Designing a minibinder against an Imm33 immunity protein

The binder covers a patch of strands and loops on an Imm33 domain-containing immunity protein from Paraburkholderia, where aromatic and aliphatic side chains lie among charged ones. All structures and binding effects described here are computed, and none has been measured.

Target sequence: MSRENHPDDAMRTVCARFGATFAGCDMSLKVGISRNVGEGVRPIHGIRLEPEGDTCGWYIWAGEFRDDLDFFVPLHAAHLHQWAPLVVPYLGLARGWRFLITETYEDVWLDPQPPF

Starting binder sequence: SEDLRNRGRFVAFQFEFWRKAKKLFREGMTQEGFEELFEDFLRDLEKMVAGLPQAEEFLREFRALKQRVRERLFGVSQ

The helical, 78-residue binder meets this surface mainly through its first helix, which crosses the target's I47, L49, Y59, W61 and F65. Each candidate is compared with the baseline, the best design up to that point.

1. Problem: What does V to S at position 11 do? Solution: It brings a large predicted gain and becomes the baseline. Valine in the first helix rests against the target's H45, W61, E64 and F65, whereas serine hydrogen-bonds to W61 and the backbone of F65. A small hydroxyl probably suits these polar groups better. The target's terminal F116 also trades the binder's K20 for R9, M48 and V49.

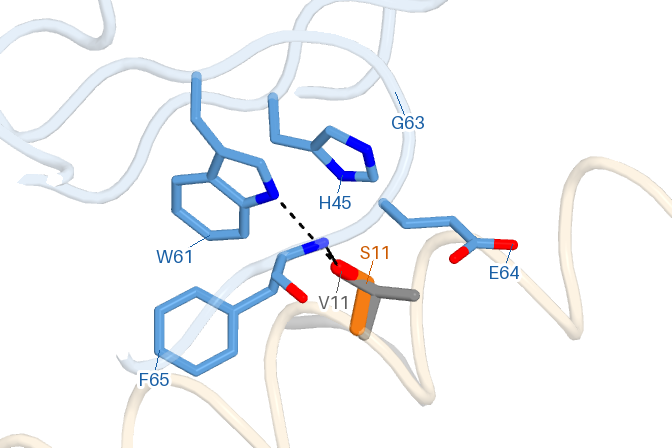
V to S at position 11 beside the target's H45, W61, E64 and F65, with the old side chain gray, the new one orange and target residues blue. Here and below, any dashes link polar atoms that lie close in one sampled model; only those that persist from model to model count as bonds in the text.

2. Problem: How does F to W at position 15 fare? Solution: The candidate ranks far lower. Both rings occupy the pocket formed by the target's I47, L49, Y59, W61, F65 and F72. The binder's L65 gains contact with target F65, but its R9, M48 and V49 lose F116. The bulkier indole may shift how the helix sits.

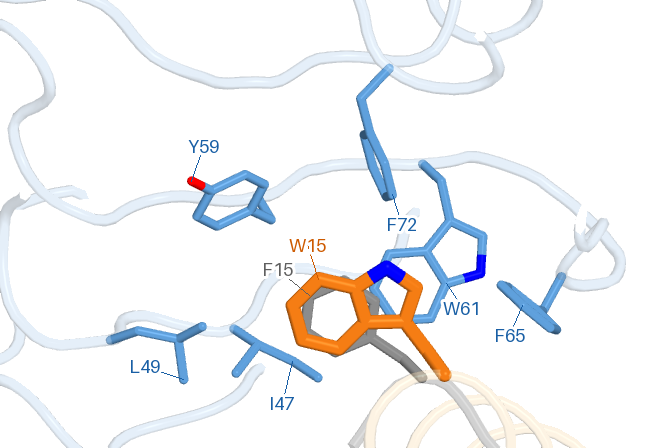
F to W at position 15 among the target's I47, L49, Y59, W61, F65 and F72.

3. Problem: Does N to V at position 6 matter? Solution: The ranking is essentially unchanged, and the baseline stays. Either side chain lies against the target's F116, so this early turn of the first helix seems not to need the amide.

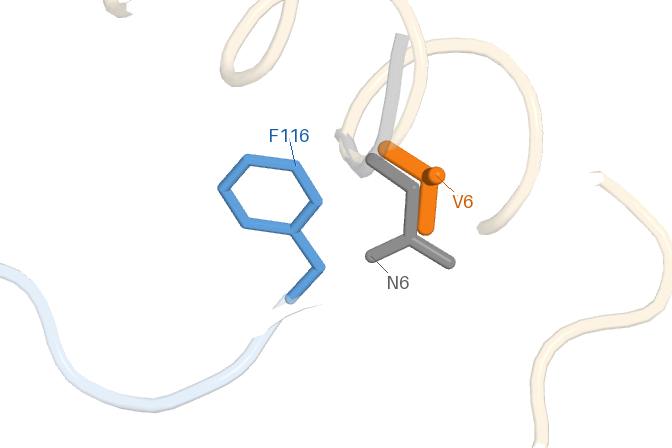
N to V at position 6 near the target's F116.

4. Problem: What follows from N to D at position 6 with R to G at position 9? Solution: A large predicted loss follows, and the binder cannot be placed reliably. In the baseline, N6 touches the target's F116, while R9 forms a salt bridge with D107 and lies against W109 and F116. Glycine removes that side chain and may loosen the helix, though the added negative charge could also contribute.

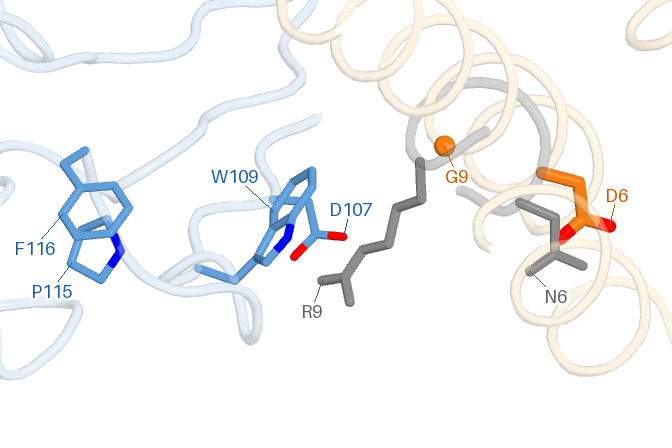
N to D at position 6 and R to G at position 9, with the target's D107, W109 and F116.

5. Problem: What about W to F at position 18? Solution: The candidate ranks about level and is not kept. The smaller ring still meets the target's loop at F65 and D67, suggesting that either aromatic serves. The binder's R9, V49 and F58 lose F116 without evident cost, which cautions against reading much into contacts with that residue.

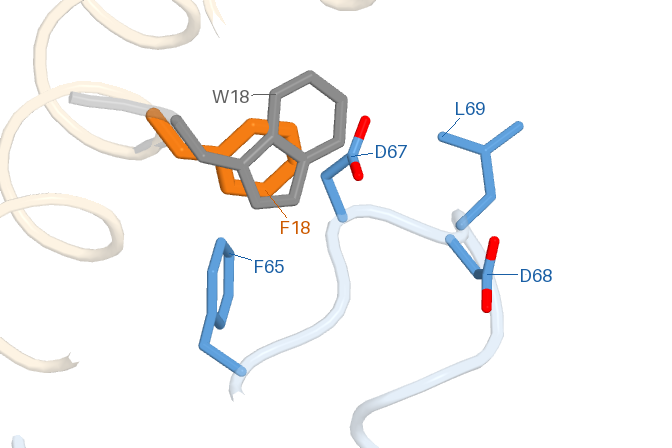
W to F at position 18 beside the target's F65, D67 and L69.

6. Problem: How does the design respond to L in place of F, that is, F to L at position 15? Solution: The modelled interface deteriorates sharply, leaving no dependable placement. Leucine is hydrophobic but lacks the flat ring that sits among the target's Y59, W61, F65 and F72. Since tryptophan also fares badly, the pocket appears to select for size and shape.

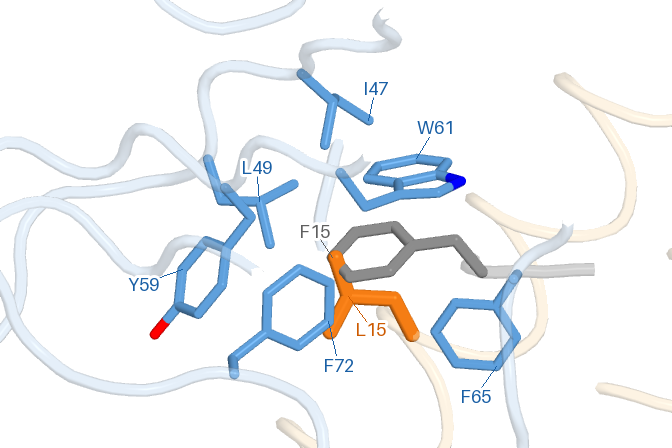
F to L at position 15 with the target's I47, L49, Y59, W61, F65 and F72.

7. Problem: What comes of A to F at position 12 with L to N at position 65? Solution: There is no appreciable predicted change, so neither is kept. Alanine only grazes the target's W61, R98 and W109; phenylalanine presses against them and reaches H45, G46 and I47. However, the binder's position 65, in the third helix, nearly loses D67, its R19 loses bonds to E52 and Y59, and its E61 approaches the similarly charged target E64. Gains and losses may cancel.

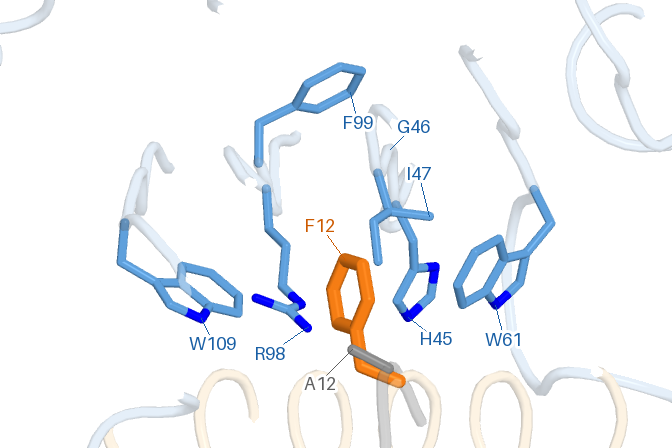
A to F at position 12 among the target's H45, I47, W61, R98 and W109.

8. Problem: What is the effect of R to L at position 5? Solution: It produces a large predicted loss. Arginine only brushes the target's L100, Y105 and D107, while leucine sits against D107, and the binder's R9, M48 and V49 lose F116. A positive charge may suit the neighboring aspartate better, but the contacts do not explain so steep a drop.

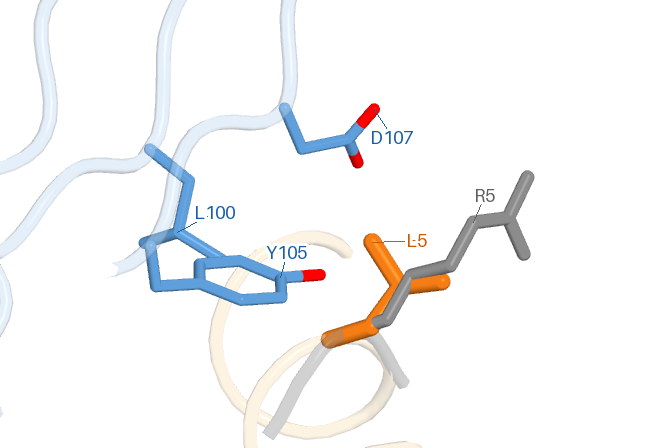
R to L at position 5 near the target's L100, Y105 and D107.

9. Problem: Where does L to Y at position 65 leave the design? Solution: It ranks much lower. The binder's leucine touches the target's D67, whereas tyrosine meets target F65, which loses its contact with the binder's Q14. Target F116 also exchanges R9 and M48 for K20. The large ring may crowd the loop and disturb the first helix's fit.

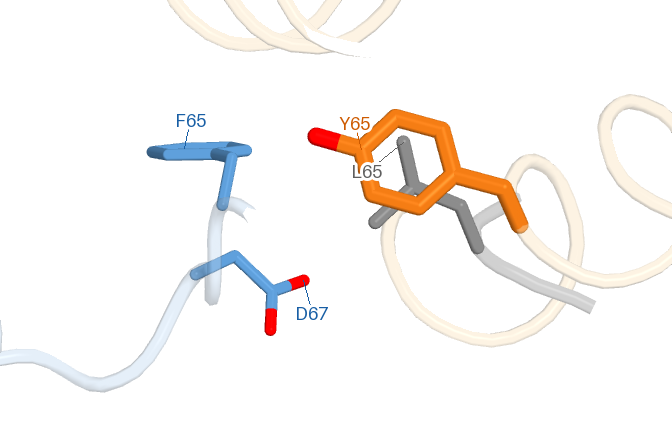
L to Y at binder position 65 beside the target's F65 and D67.

10. Problem: How do L to W at position 4 and R to F at position 19 perform together? Solution: The ranking holds steady, as does the baseline. Tryptophan keeps the target's P43 but swaps L100 and Y105 for T102. Phenylalanine retains L49 and Y59 and adds F116, giving up arginine's salt bridge to E52 and hydrogen bond to Y59. The binder's K23 now pairs with E52, perhaps compensating.

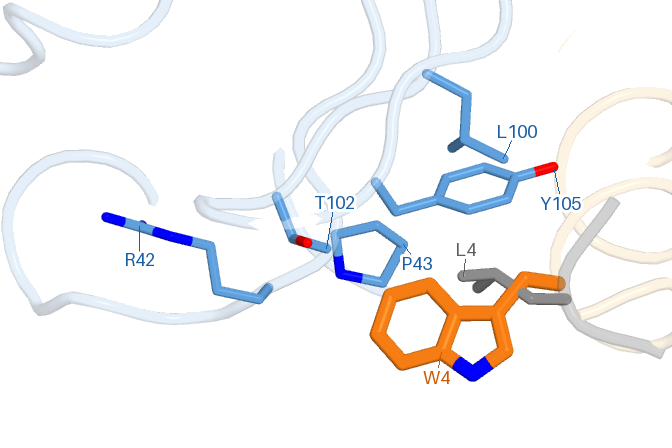
L to W at position 4 with the target's P43, L100, T102 and Y105.

11. Problem: What happens with S to M at position 1 and R to H at position 68? Solution: The pair ranks lower. The terminal serine hardly reaches the target's Y105, and methionine finds no lasting partner. In the third helix, arginine's salt bridge to target D67 gives way to a glancing histidine contact. That lost charge pair is the likelier cause, although neither substitution is tested alone.

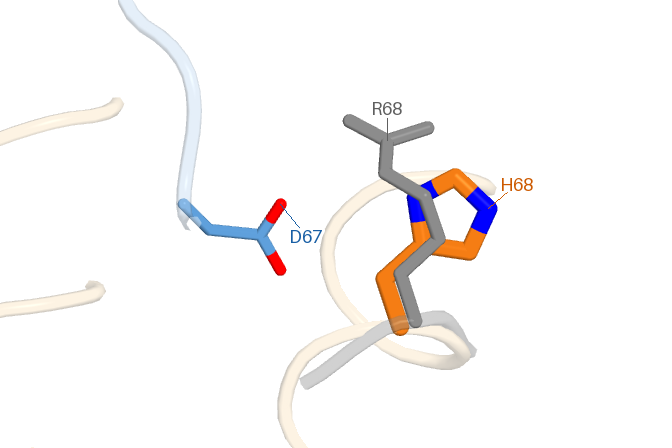
R to H at position 68 beside the target's D67.

12. Problem: Do M to Q at position 48 and F to Y at position 58 make a difference? Solution: The modelled interface is about as good as before, and neither is adopted. In the second helix, glutamine touches the target's P115 and F116 where methionine touches P114 and F116. In the third, tyrosine preserves phenylalanine's contact with F116. The target's tail seems to tolerate these more polar neighbors.

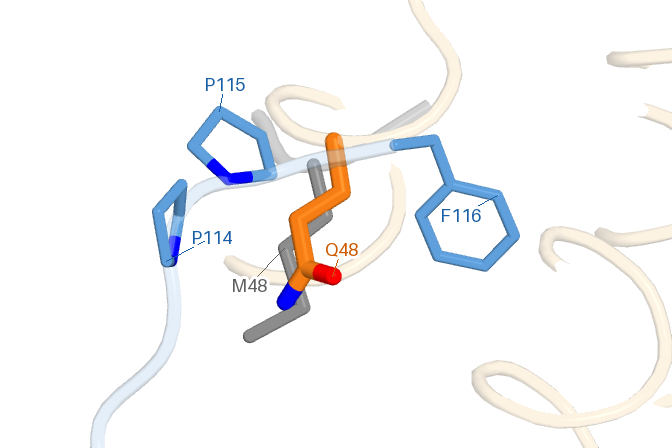
M to Q at position 48 near the target's P114, P115 and F116.

13. Problem: What results from F to L at position 15 with E to Q at position 16? Solution: The predicted loss is large, and the binder's placement becomes uncertain. The ring is removed from the aromatic pocket, along with the charge that pairs with the target's R98. Leucine alone already has this effect, so the result says little about glutamine.

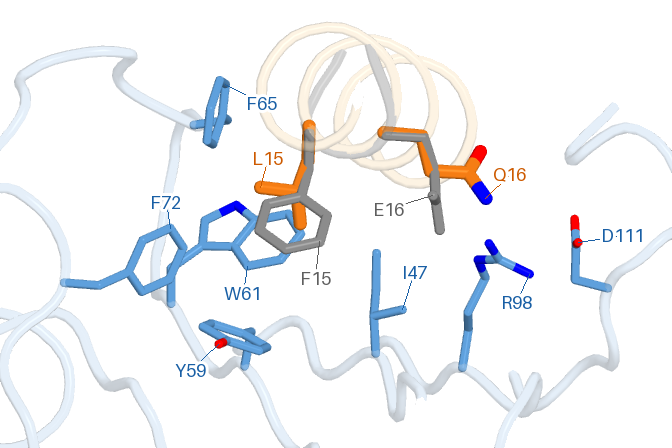
F to L at position 15 and E to Q at position 16, overlaid on the earlier design's pose, with the target's I47, Y59, W61, F65 and R98.

14. Problem: How do L to E at position 4 and R to K at position 5 compare with the baseline? Solution: They rank far lower. Leucine nestles against the target's P43, L100 and Y105, while glutamate merely skims L100. Lysine keeps arginine's faint contacts, and target F116 trades the binder's R9, M48 and V49 for K20. Charge on a hydrophobic patch is a plausible cause, but position 5 is itself sensitive and may share responsibility.

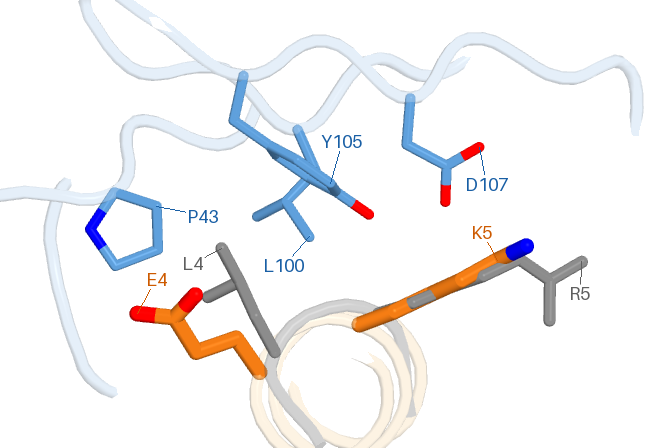
L to E at position 4 and R to K at position 5, with the target's P43, L100, Y105 and D107.

15. Problem: What do M to F at position 48 and R to Y at position 68 do? Solution: The modelled interface deteriorates. Phenylalanine does not maintain methionine's contact with the target's P114 and F116, and tyrosine touches D67 without arginine's salt bridge. The binder's S11 also loses its bond to the F65 backbone, and R19 its pairing with E52. Both candidates lacking R68 rank lower, suggesting its charge matters, though each carries another substitution.

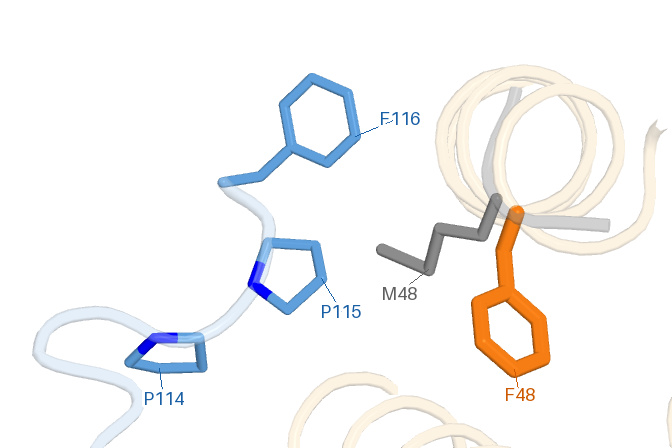
M to F at position 48 beside the target's P114, P115 and F116.

16. Problem: What is the outcome of R to Y at position 19 with L to N at position 24? Solution: The modelled interface improves, and both enter the baseline. Tyrosine keeps arginine's contacts with the target's L49 and Y59, drops the hydrogen bond to Y59, and replaces the E52 salt bridge with a hydrogen bond. A ring with a polar tip plausibly suits this border between hydrophobic and acidic residues. Neither residue at position 24 contacts the target consistently, but an indirect contribution remains possible.

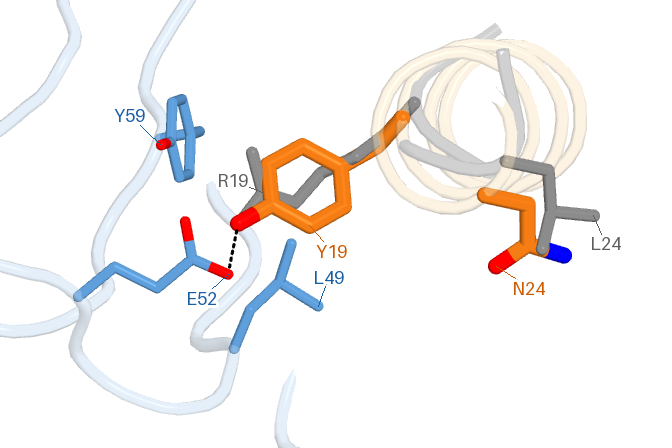
R to Y at position 19 and L to N at position 24, with the target's L49, E52 and Y59.

17. Problem: How do L to Y at position 4 and E to W at position 16 fare? Solution: They bring a large predicted loss. Tyrosine keeps the target's P43 and Y105 but loses L100. Glutamate touches I47 and pairs with R98, despite lying near the negative D111. Tryptophan spreads over I47, L49, R98 and F116 and hydrogen-bonds to D111, but forfeits the salt bridge. The binder's W18 also loses a hydrogen bond to the D67 backbone. The added contacts apparently cannot offset these losses, and the two substitutions' effects cannot be separated.

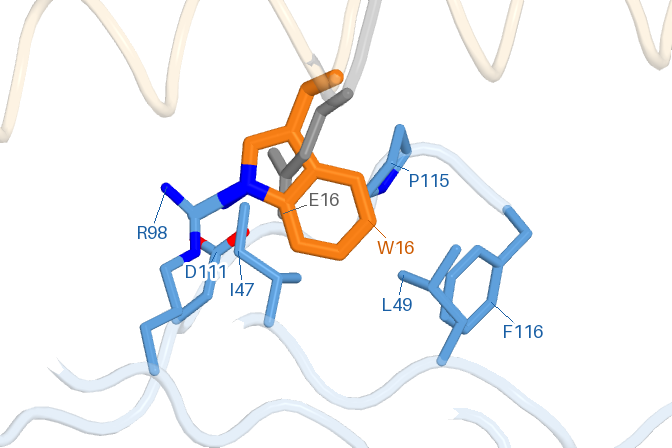
E to W at position 16 among the target's I47, L49, R98, D111 and F116.

The best design overall is candidate 16, carrying V to S at position 11, R to Y at position 19 and L to N at position 24. It ranks far above the start, and its interface is predicted with confidence.

Final binder sequence: SEDLRNRGRFSAFQFEFWYKAKKNFREGMTQEGFEELFEDFLRDLEKMVAGLPQAEEFLREFRALKQRVRERLFGVSQ

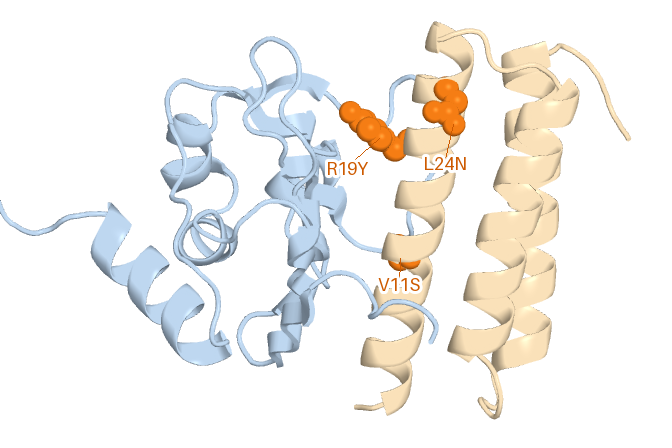
The final complex, with the target pale blue, the binder pale orange and side chains that differ from the start as orange spheres.

The predictions favor a helix anchored by phenylalanine at binder position 15, in the pocket around the target's Y59, W61, F65 and F72, with a small hydrogen-bonding serine at position 11 beside W61. Position 18 accepts tryptophan or phenylalanine. With less certainty, because these changes come in pairs, they favor tyrosine at position 19 between the target's L49, Y59 and E52, and leucine at position 4 on its P43, L100 and Y105.

Around this core, the favored design matches charges: binder R9 with target D107, E16 with R98, K23 and R26 with E52, and R68 and R72 with D67. The predictions argue against resizing the position 15 anchor, replacing R5 with leucine or putting tyrosine at binder position 65, and more tentatively against placing an acid at position 4 or removing the charges at positions 9, 16 and 68. Extra contact from a larger side chain does not by itself bring a predicted gain.